# Fitting an antibody to the side of a helical bundle

A helical surface poses a mixed chemical problem. Its leucines and aromatic rings offer nonpolar packing, but they lie among lysines, glutamates and asparagines, which give up water reluctantly unless a binder supplies polar partners. The target here was an archaeal four-helix bundle protein, and the binder was an antibody Fv.

Target sequence: MVVMSLVNIERGILNFGVYKELFPLVINTYKFLEENKSSINDNFIFQETISNLINILSFLSKGYNKYHSNEKSLLYSYSRDCVSTTQSNLLILSEINKDLSKDKILFFYNQFEEKIKYFNGLIKKIEENKK

Starting Fv: VH: QVQLQQSDAELVKPGASVKISCKASGYYLEYVDLHWVKQKPEQGLEWIGYIYQGYGEIKYNEKFKGKATLTADKSSSTAYMQLNSLTSEDSAVYFCKMFSYSYWGQGTTLTVSS VL: DIVMTQSQKFMSTSLGNRVSVTCKASQNIDDNLAWFQQKPGQSPKTLIYSAFAQRSGVPDRFTGSGSGTDFTLTINNVQSEDLAEYFCQQDFSDPHTFGGGTKLEIK

Computed backbone of the complex, before any changes:
Amino acid sequence: MVVMSLVNIERGILNFGVYKELFPLVINTYKFLEENKSSINDNFIFQETISNLINILSFLSKGYNKYHSNEKSLLYSYSRDCVSTTQSNLLILSEINKDLSKDKILFFYNQFEEKIKYFNGLIKKIEENKK
Amino acid sequence: QVQLQQSDAELVKPGASVKISCKASGYYLEYVDLHWVKQKPEQGLEWIGYIYQGYGEIKYNEKFKGKATLTADKSSSTAYMQLNSLTSEDSAVYFCKMFSYSYWGQGTTLTVSS
Amino acid sequence: DIVMTQSQKFMSTSLGNRVSVTCKASQNIDDNLAWFQQKPGQSPKTLIYSAFAQRSGVPDRFTGSGSGTDFTLTINNVQSEDLAEYFCQQDFSDPHTFGGGTKLEIK
Repeated sequence: MVVMSLVNIERGILNFGVYKELFPLVINTYKFLEENKSSINDNFIFQETISNLINILSFLSKGYNKYHSNEKSLLYSYSRDCVSTTQSNLLILSEINKDLSKDKILFFYNQFEEKIKYFNGLIKKIEENKK
Repeated sequence: QVQLQQSDAELVKPGASVKISCKASGYYLEYVDLHWVKQKPEQGLEWIGYIYQGYGEIKYNEKFKGKATLTADKSSSTAYMQLNSLTSEDSAVYFCKMFSYSYWGQGTTLTVSS
Repeated sequence: DIVMTQSQKFMSTSLGNRVSVTCKASQNIDDNLAWFQQKPGQSPKTLIYSAFAQRSGVPDRFTGSGSGTDFTLTINNVQSEDLAEYFCQQDFSDPHTFGGGTKLEIK
């Protein structure tokens, strides 16, 4: 996984497992939606979906940089909420825009569903190891 | 579903080159790291490197610099690994693997026979 | 390079038993560890990523635990189809190194 030129970044969020897993999924979902933007006219749901995709990574980044475990788990929960909202919005977009590939929508939905389980496990581990 | 389909087994002579392909059936090869792995019988697995097709980022295990060359073709969703100056030590099964989504290709057996 | 050590090359068990396959990293890798299953003549199959996260479609009897340097793959209620070789891999640092593998046999 590469985010621009990273030759001077040895550690940090790029070794954060959930971030490494979510980043390509968010990017590929974003690119799918952007490529089909003309089929989704001036749609509020489209823009909300883009916002939630970005916020999945934003909340992970915020939580990663928190010092206290309870703040970390809360921000990671907000990221998970953005995943759930993205899933719901993908279903809405599929229903109201017949030109969107249903197979691609289902692929992304199912990938996000696996990541929900990852978030649940991550948050559970953090809460069990409170310090 | 994403599947990674690799090219067929190869039997080649020492000193030759070979190009192994890995084709994704699916939507998402461009924005993921595609890794290559070598497996010799009874000797385990070695990481060769990866290619990220989105921006052409390539990383090699130092052991394989000069031996392996990774490329990709976005239009066909196909990644390639070329192995140069083949010796019997290059006889192995080679896998492609997608980091995201954790998909493995079926493997390509390379036999370098004198 | 980070050395990944699977100290047992072979393990033997009976159906229904619980088995633990261990993997030790030569330095801290946080949770950046994956477990793979490989049956003879087949490609590896990802069971666990990020030390504990199950790949979709993997039976619940496969669980991963550990962080830092010491990691465990636990197989509960071993089934005949679990006859395979199990590998760990770290992706914390380049090169992404593998453990030597553990072959599980069923008596």

All structures and outcomes below were computed, and none was measured. Residues are numbered sequentially along each chain, not by an antibody scheme. Each trial mutated the best design so far, called the template, and was compared with it.

## 1. Heavy-chain Tyr27Trp with light-chain Phe52Ile and Ala53Asn

Heavy-chain Tyr27 in CDR-H1 rested against target Lys104. In CDR-L2, light-chain Phe52 covered target Tyr118, Gly121, Leu122 and Lys125, while Ala53 touched Tyr118. Together, the mutations appeared to impair predicted binding severely and were discarded.

Trp27 lay against target Asn28 and Phe107, and Asn53 still met Tyr118, but Ile52 had no lasting contact. Losing a broad ring over the small Gly121 was a plausible cause, although no mutation was tested alone.

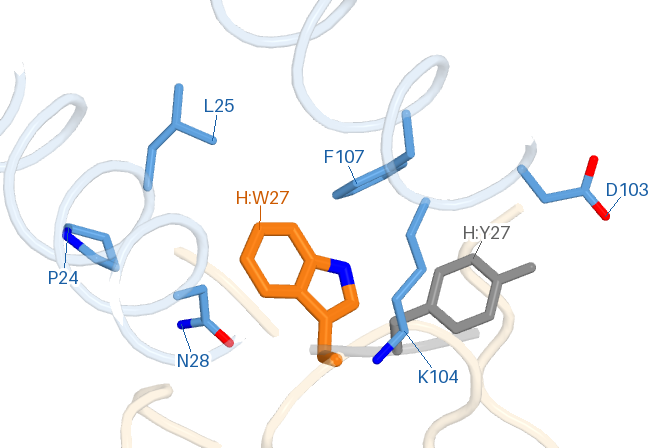
Heavy-chain Tyr27Trp near target Asn28, Lys104 and Phe107, with the old side chain gray, the new one orange and target residues blue. The close-ups each come from a single predicted structure, whose polar contacts are dashed; the description keeps to bonds found in a majority of the models.

## 2. Heavy-chain Asp33Ser

Asp33 in CDR-H1 formed a hydrogen bond with the backbone of target Met1. The Asp33Ser variant was predicted to be a much weaker binder than the template, so Asp33 stayed.

Serine held no stable contact, and the antibody shifted, with heavy-chain Tyr31 leaving target Ile27 and Lys31. The longer, charged aspartate may have helped position this loop beside the target's N-terminus.

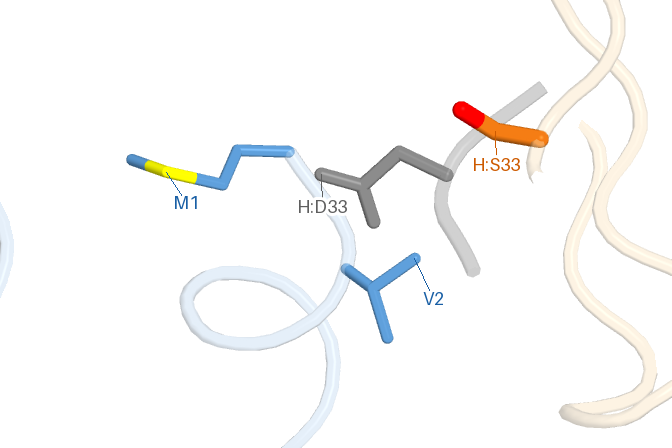
Heavy-chain Asp33Ser beside target Met1 and Val2.

## 3. Heavy-chain Ser100Pro

Ser100 in CDR-H3 sat against target Pro24. For the Ser100Pro variant, the computed strength of binding grew, and it became the template.

Pro100 touched the same residue. Its nonpolar ring probably suited the target's proline better than a hydroxyl did, and it may also have stiffened the loop in a useful shape.

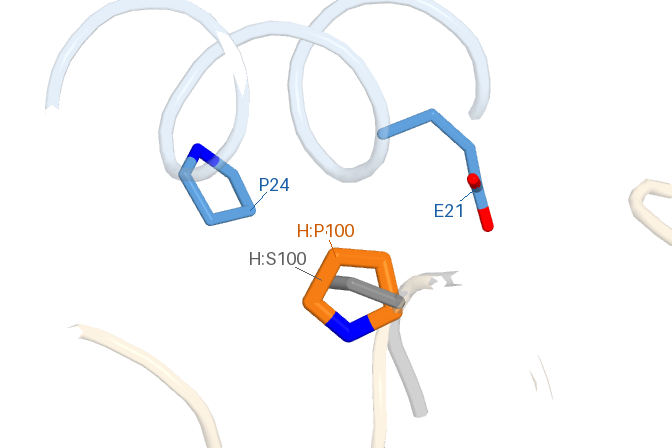
Heavy-chain Ser100Pro beside target Glu21 and Pro24.

## 4. Light-chain Asn32Asp

Asn32 in CDR-L1 hydrogen-bonded to target Lys20 and the backbone of target Asn15. The Asn32Asp variant was modelled to bind the target far worse and was dropped.

Aspartate only grazed Asn15, Gly17 and Lys20, the antibody moved, and light-chain Phe92 lost its backbone hydrogen bond to Asn15. A negative charge can look attractive beside lysine, but asparagine both donates and accepts hydrogen bonds, and the donor was probably needed here.

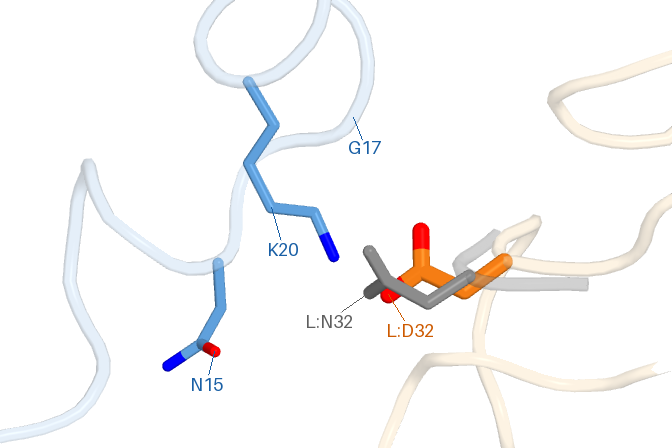
Light-chain Asn32Asp near target Asn15, Gly17 and Lys20.

## 5. Heavy-chain Tyr55Met

Tyr55 in CDR-H2 just brushed target Val3. In the prediction, Tyr55Met probably left the antibody binding about as tightly, and the template was retained.

Methionine settled against target Val2, while contacts around CDR-H1 were exchanged for others. This peripheral position seemed to tolerate either a ring or a flexible nonpolar chain.

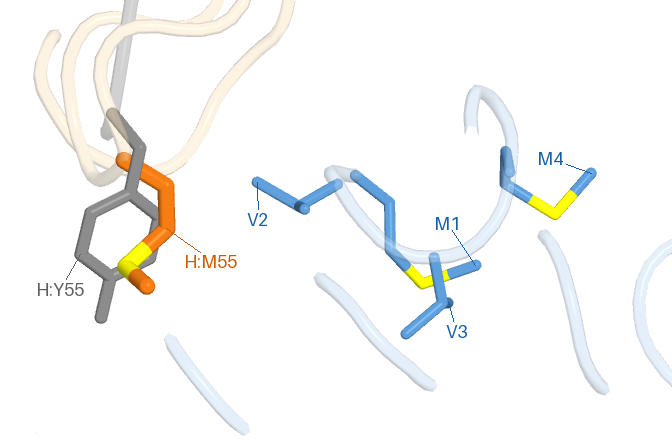
Heavy-chain Tyr55Met near target Met1, Val2, Val3 and Met4.

## 6. Light-chain Asp94Asn

Asp94 in CDR-L3 had no regular partner on the target. Asp94Asn appeared to have essentially no effect on predicted binding and was not adopted.

Asparagine found no partner either. In this template, the charge was apparently too far from the target to matter.

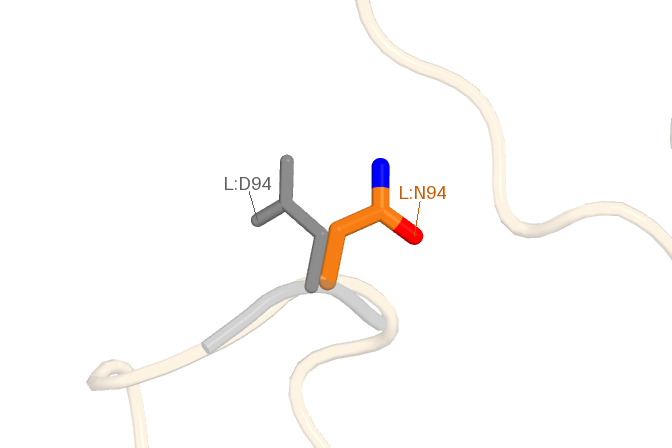
Light-chain Asp94Asn, with no target residue close enough to be drawn.

## 7. Heavy-chain Tyr50Phe and Tyr52Asn with light-chain Asp91Thr

In CDR-H2, heavy-chain Tyr50 had no persistent target contact, and Tyr52 leaned on target Val3. Light-chain Asp91 in CDR-L3 held target Lys20 through a salt bridge and a backbone hydrogen bond. This variant was computed to be a far weaker binder than the template and was set aside.

None of the new residues engaged the target consistently, and the binding position changed. Removing the charge that paired with Lys20 was a likely cost, but the lost Tyr52 ring could also have contributed.

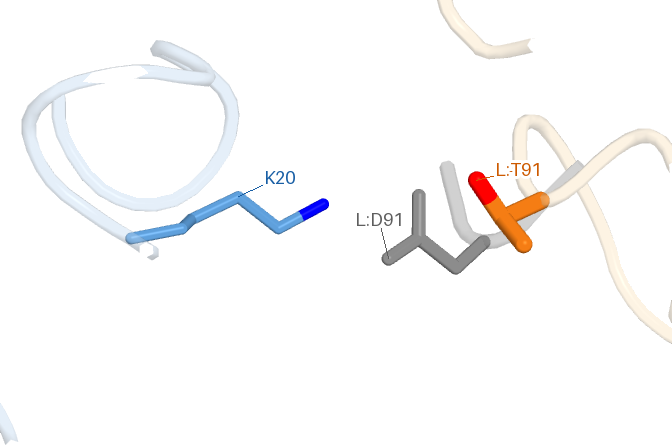
Light-chain Asp91Thr beside target Lys20.

## 8. Light-chain Asn32Thr

Asn32 again began with its hydrogen bonds to target Lys20 and the Asn15 backbone. For the Asn32Thr variant, the predicted strength of binding shrank, so asparagine remained.

Threonine touched Asn15 but made neither bond, and light-chain Phe92 again lost its backbone bond to that residue. Aspartate had the length without the donor, and threonine had a donor without the length, suggesting that the position needed both.

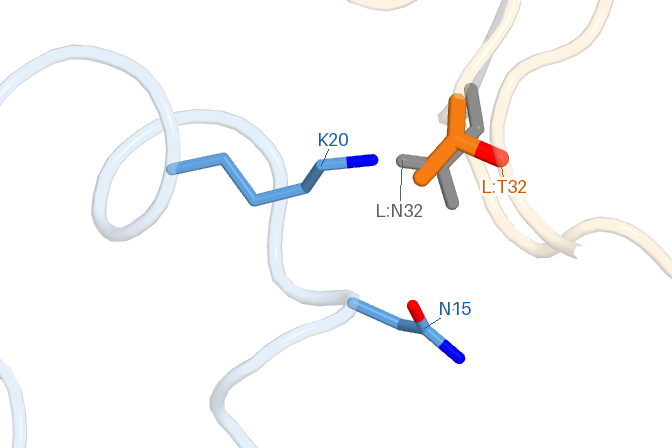
Light-chain Asn32Thr near target Asn15 and Lys20.

## 9. Heavy-chain Tyr101Phe

Tyr101 in CDR-H3 nestled against target Leu25, Phe107 and Gln111 and hydrogen-bonded to Asn28. The Tyr101Phe variant was predicted to bind the target better and became the template.

Phenylalanine kept the packing without the hydrogen bond, and light-chain Arg55 gained a salt bridge to target Glu21. In this largely nonpolar spot, the hydroxyl's bond may not have repaid the cost of stripping away its water.

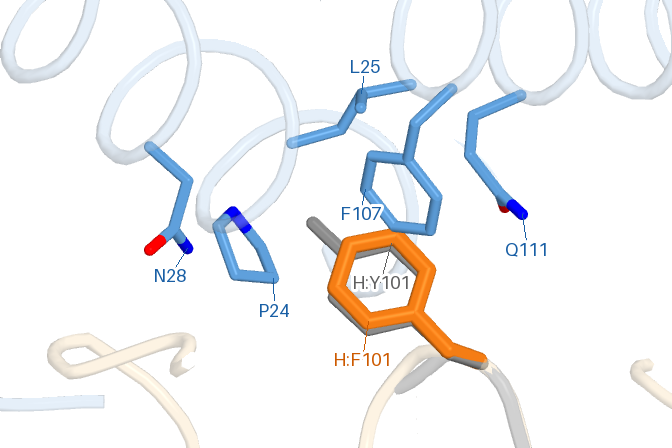
Heavy-chain Tyr101Phe among target Pro24, Leu25, Asn28, Phe107 and Gln111.

## 10. Heavy-chain Gln53Pro

Gln53 in CDR-H2 made no sustained contact with the target. Gln53Pro probably left the modelled antibody binding less tightly, and it was not kept.

Proline made no contact either, but heavy-chain Leu29 left target Asn28 and Phe107, and heavy-chain Tyr27 changed partners. The effect looked indirect, perhaps a backbone constraint passed on to neighboring CDR-H1.

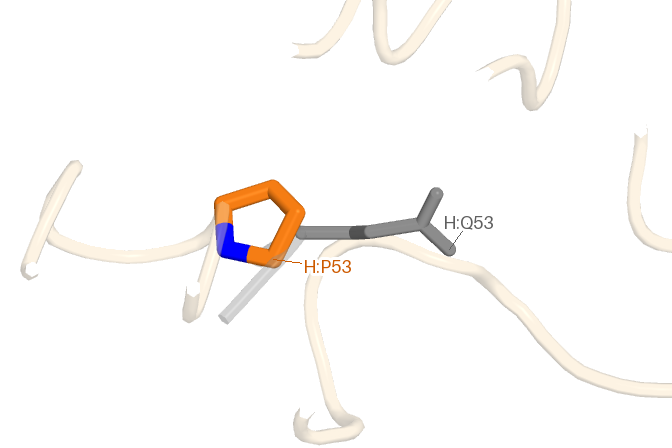
Heavy-chain Gln53Pro, with no target residue near enough to be drawn.

## 11. Heavy-chain Tyr31Phe, Glu57Thr and Ile58Thr

Tyr31 in CDR-H1 lay against target Ile27, Asn28 and Lys31, with its backbone hydrogen-bonded to Asn28. In CDR-H2, Glu57 touched target Ser5, while Ile58 had no stable contact. The combination appeared to improve predicted binding and was carried forward as the template.

Phe31 kept the backbone bond and the packing on Ile27 and Lys31. Thr57 hydrogen-bonded to Ser5, which Thr58 only skimmed. Heavy-chain Lys59 and light-chain Phe92 gained hydrogen bonds to the target's Met4 backbone and to Arg11, respectively, while heavy-chain Asp33 lost its bond to Met1. A better polar fit along the N-terminal segment may have helped, but no single mutation could be credited.

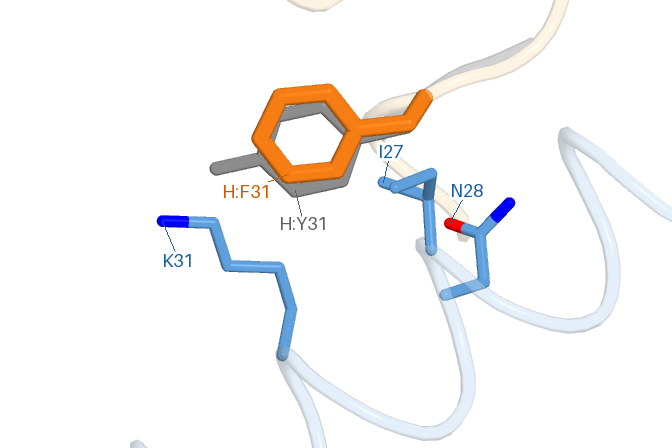
Heavy-chain Tyr31Phe beside target Ile27, Asn28 and Lys31.

## 12. Heavy-chain Leu34Met

Leu34 in CDR-H1 had no lasting contact with the target. In predicted binding, the Leu34Met variant was scarcely different from the template, which was kept.

Methionine also stayed out of the interface. Exchanging similarly sized nonpolar residues presumably left the loop undisturbed.

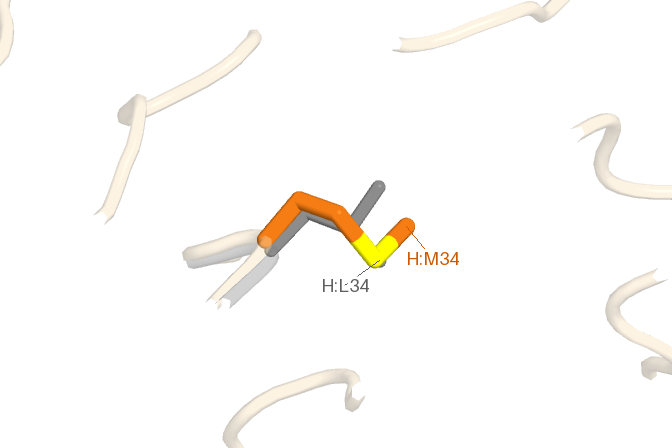
Heavy-chain Leu34Met, with no target residue within drawing distance.

## 13. Heavy-chain Phe99Gln

Phe99 in CDR-H3 rested on target Lys20. For the Phe99Gln variant, the computed strength of binding persisted at about the same level, and the template stood.

Glutamine only brushed target Glu21. The ring's contact apparently added little, perhaps because light-chain Asn32 and Asp91 already held Lys20.

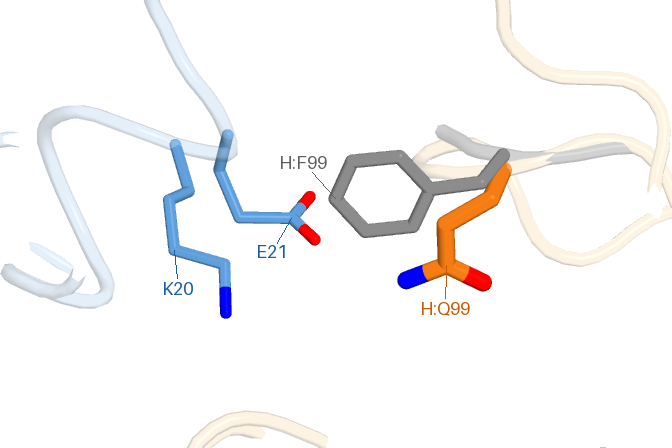
Heavy-chain Phe99Gln near target Lys20 and Glu21.

## 14. Heavy-chain Tyr52Phe

Tyr52 in CDR-H2 now lay against target Met1 and Val2. The Tyr52Phe variant was expected to bind the target worse, so tyrosine was retained.

Phenylalanine kept both contacts, and heavy-chain Asp33 regained its bond to Met1. However, heavy-chain Lys59 lost its bond to target Met4, and heavy-chain Phe101 left target Phe107. The local contacts did not explain why the hydroxyl mattered.

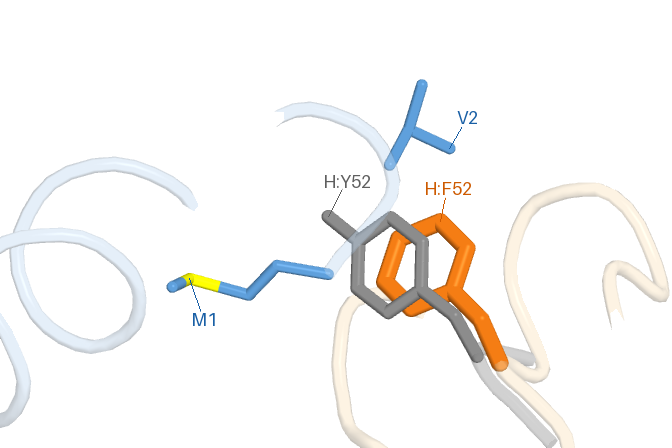
Heavy-chain Tyr52Phe beside target Met1 and Val2.

## 15. Heavy-chain Tyr50Gln and Lys59Met with light-chain Ala53Trp

Heavy-chain Tyr50 grazed target Met4 and Ser5. Heavy-chain Lys59, also in CDR-H2, bonded to the Met4 backbone and touched Ser5, despite the like charge of target Arg11 nearby. Light-chain Ala53 met target Tyr118. By prediction, these mutations probably left the antibody binding far less tightly, and they were discarded.

Gln50 and Met59 had no steady contacts. Trp53 reached target Tyr118 and Gly121, but light-chain Tyr49 lost its hydrogen bonds to target Glu114 and Lys115. Crowding by tryptophan, loss of the lysine's bond, or both could have been responsible.

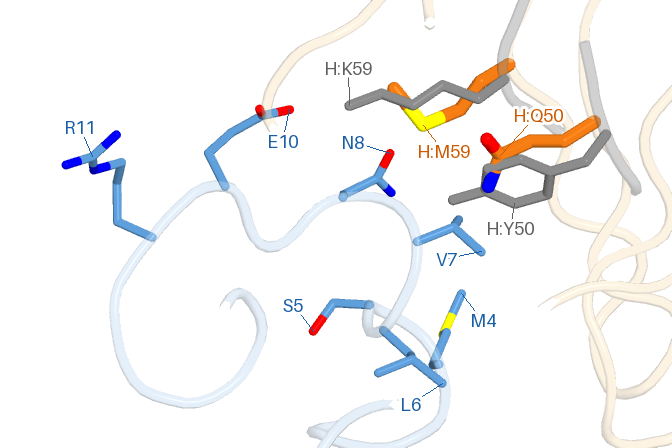
Heavy-chain Lys59Met and Tyr50Gln near target Met4, Ser5, Leu6 and Arg11.

## What the predictions favor at this site

The best design came from trial 11 and carried heavy-chain Tyr31Phe, Glu57Thr, Ile58Thr, Ser100Pro and Tyr101Phe, with the light chain unchanged. It had a confidently modelled interface and was predicted to bind far better than the starting Fv.

Final Fv: VH: QVQLQQSDAELVKPGASVKISCKASGYYLEFVDLHWVKQKPEQGLEWIGYIYQGYGTTKYNEKFKGKATLTADKSSSTAYMQLNSLTSEDSAVYFCKMFPFSYWGQGTTLTVSS VL: DIVMTQSQKFMSTSLGNRVSVTCKASQNIDDNLAWFQQKPGQSPKTLIYSAFAQRSGVPDRFTGSGSGTDFTLTINNVQSEDLAEYFCQQDFSDPHTFGGGTKLEIK

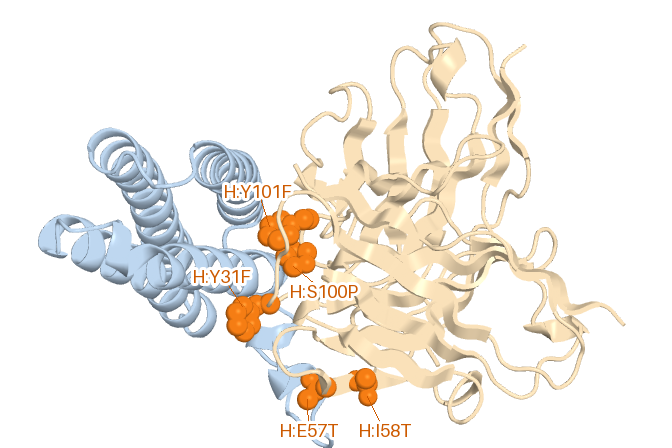
The final complex, with the target pale blue, the binder pale orange and side chains that differ from the start as orange spheres.

The predictions favored nonpolar rings in CDR-H3: heavy-chain Pro100 against target Pro24, and Phe101 against target Leu25, Phe107 and Gln111. Heavy-chain Phe31 on target Ile27 and Lys31, and Thr57 bonding to target Ser5, were supported only as part of a combination.

Around target Asn15 and Lys20, they favored precise polar partners: an amide at light-chain position 32 and, less certainly, a carboxylate at 91. Along target Glu114 to Lys125, the best design kept light-chain Tyr49 and Phe52 for aromatic packing, a small Ala53, and Arg55 and Ser56 as partners for Glu114.

The predictions argued against serine at heavy-chain position 33, proline at 53 and removal of the Tyr52 hydroxyl. Heavy-chain positions 34, 55 and 99 tolerated the substitutions tried. Light-chain Asp94 was replaceable earlier but paired with target Arg11 in the final model, so its tolerance should not be assumed there.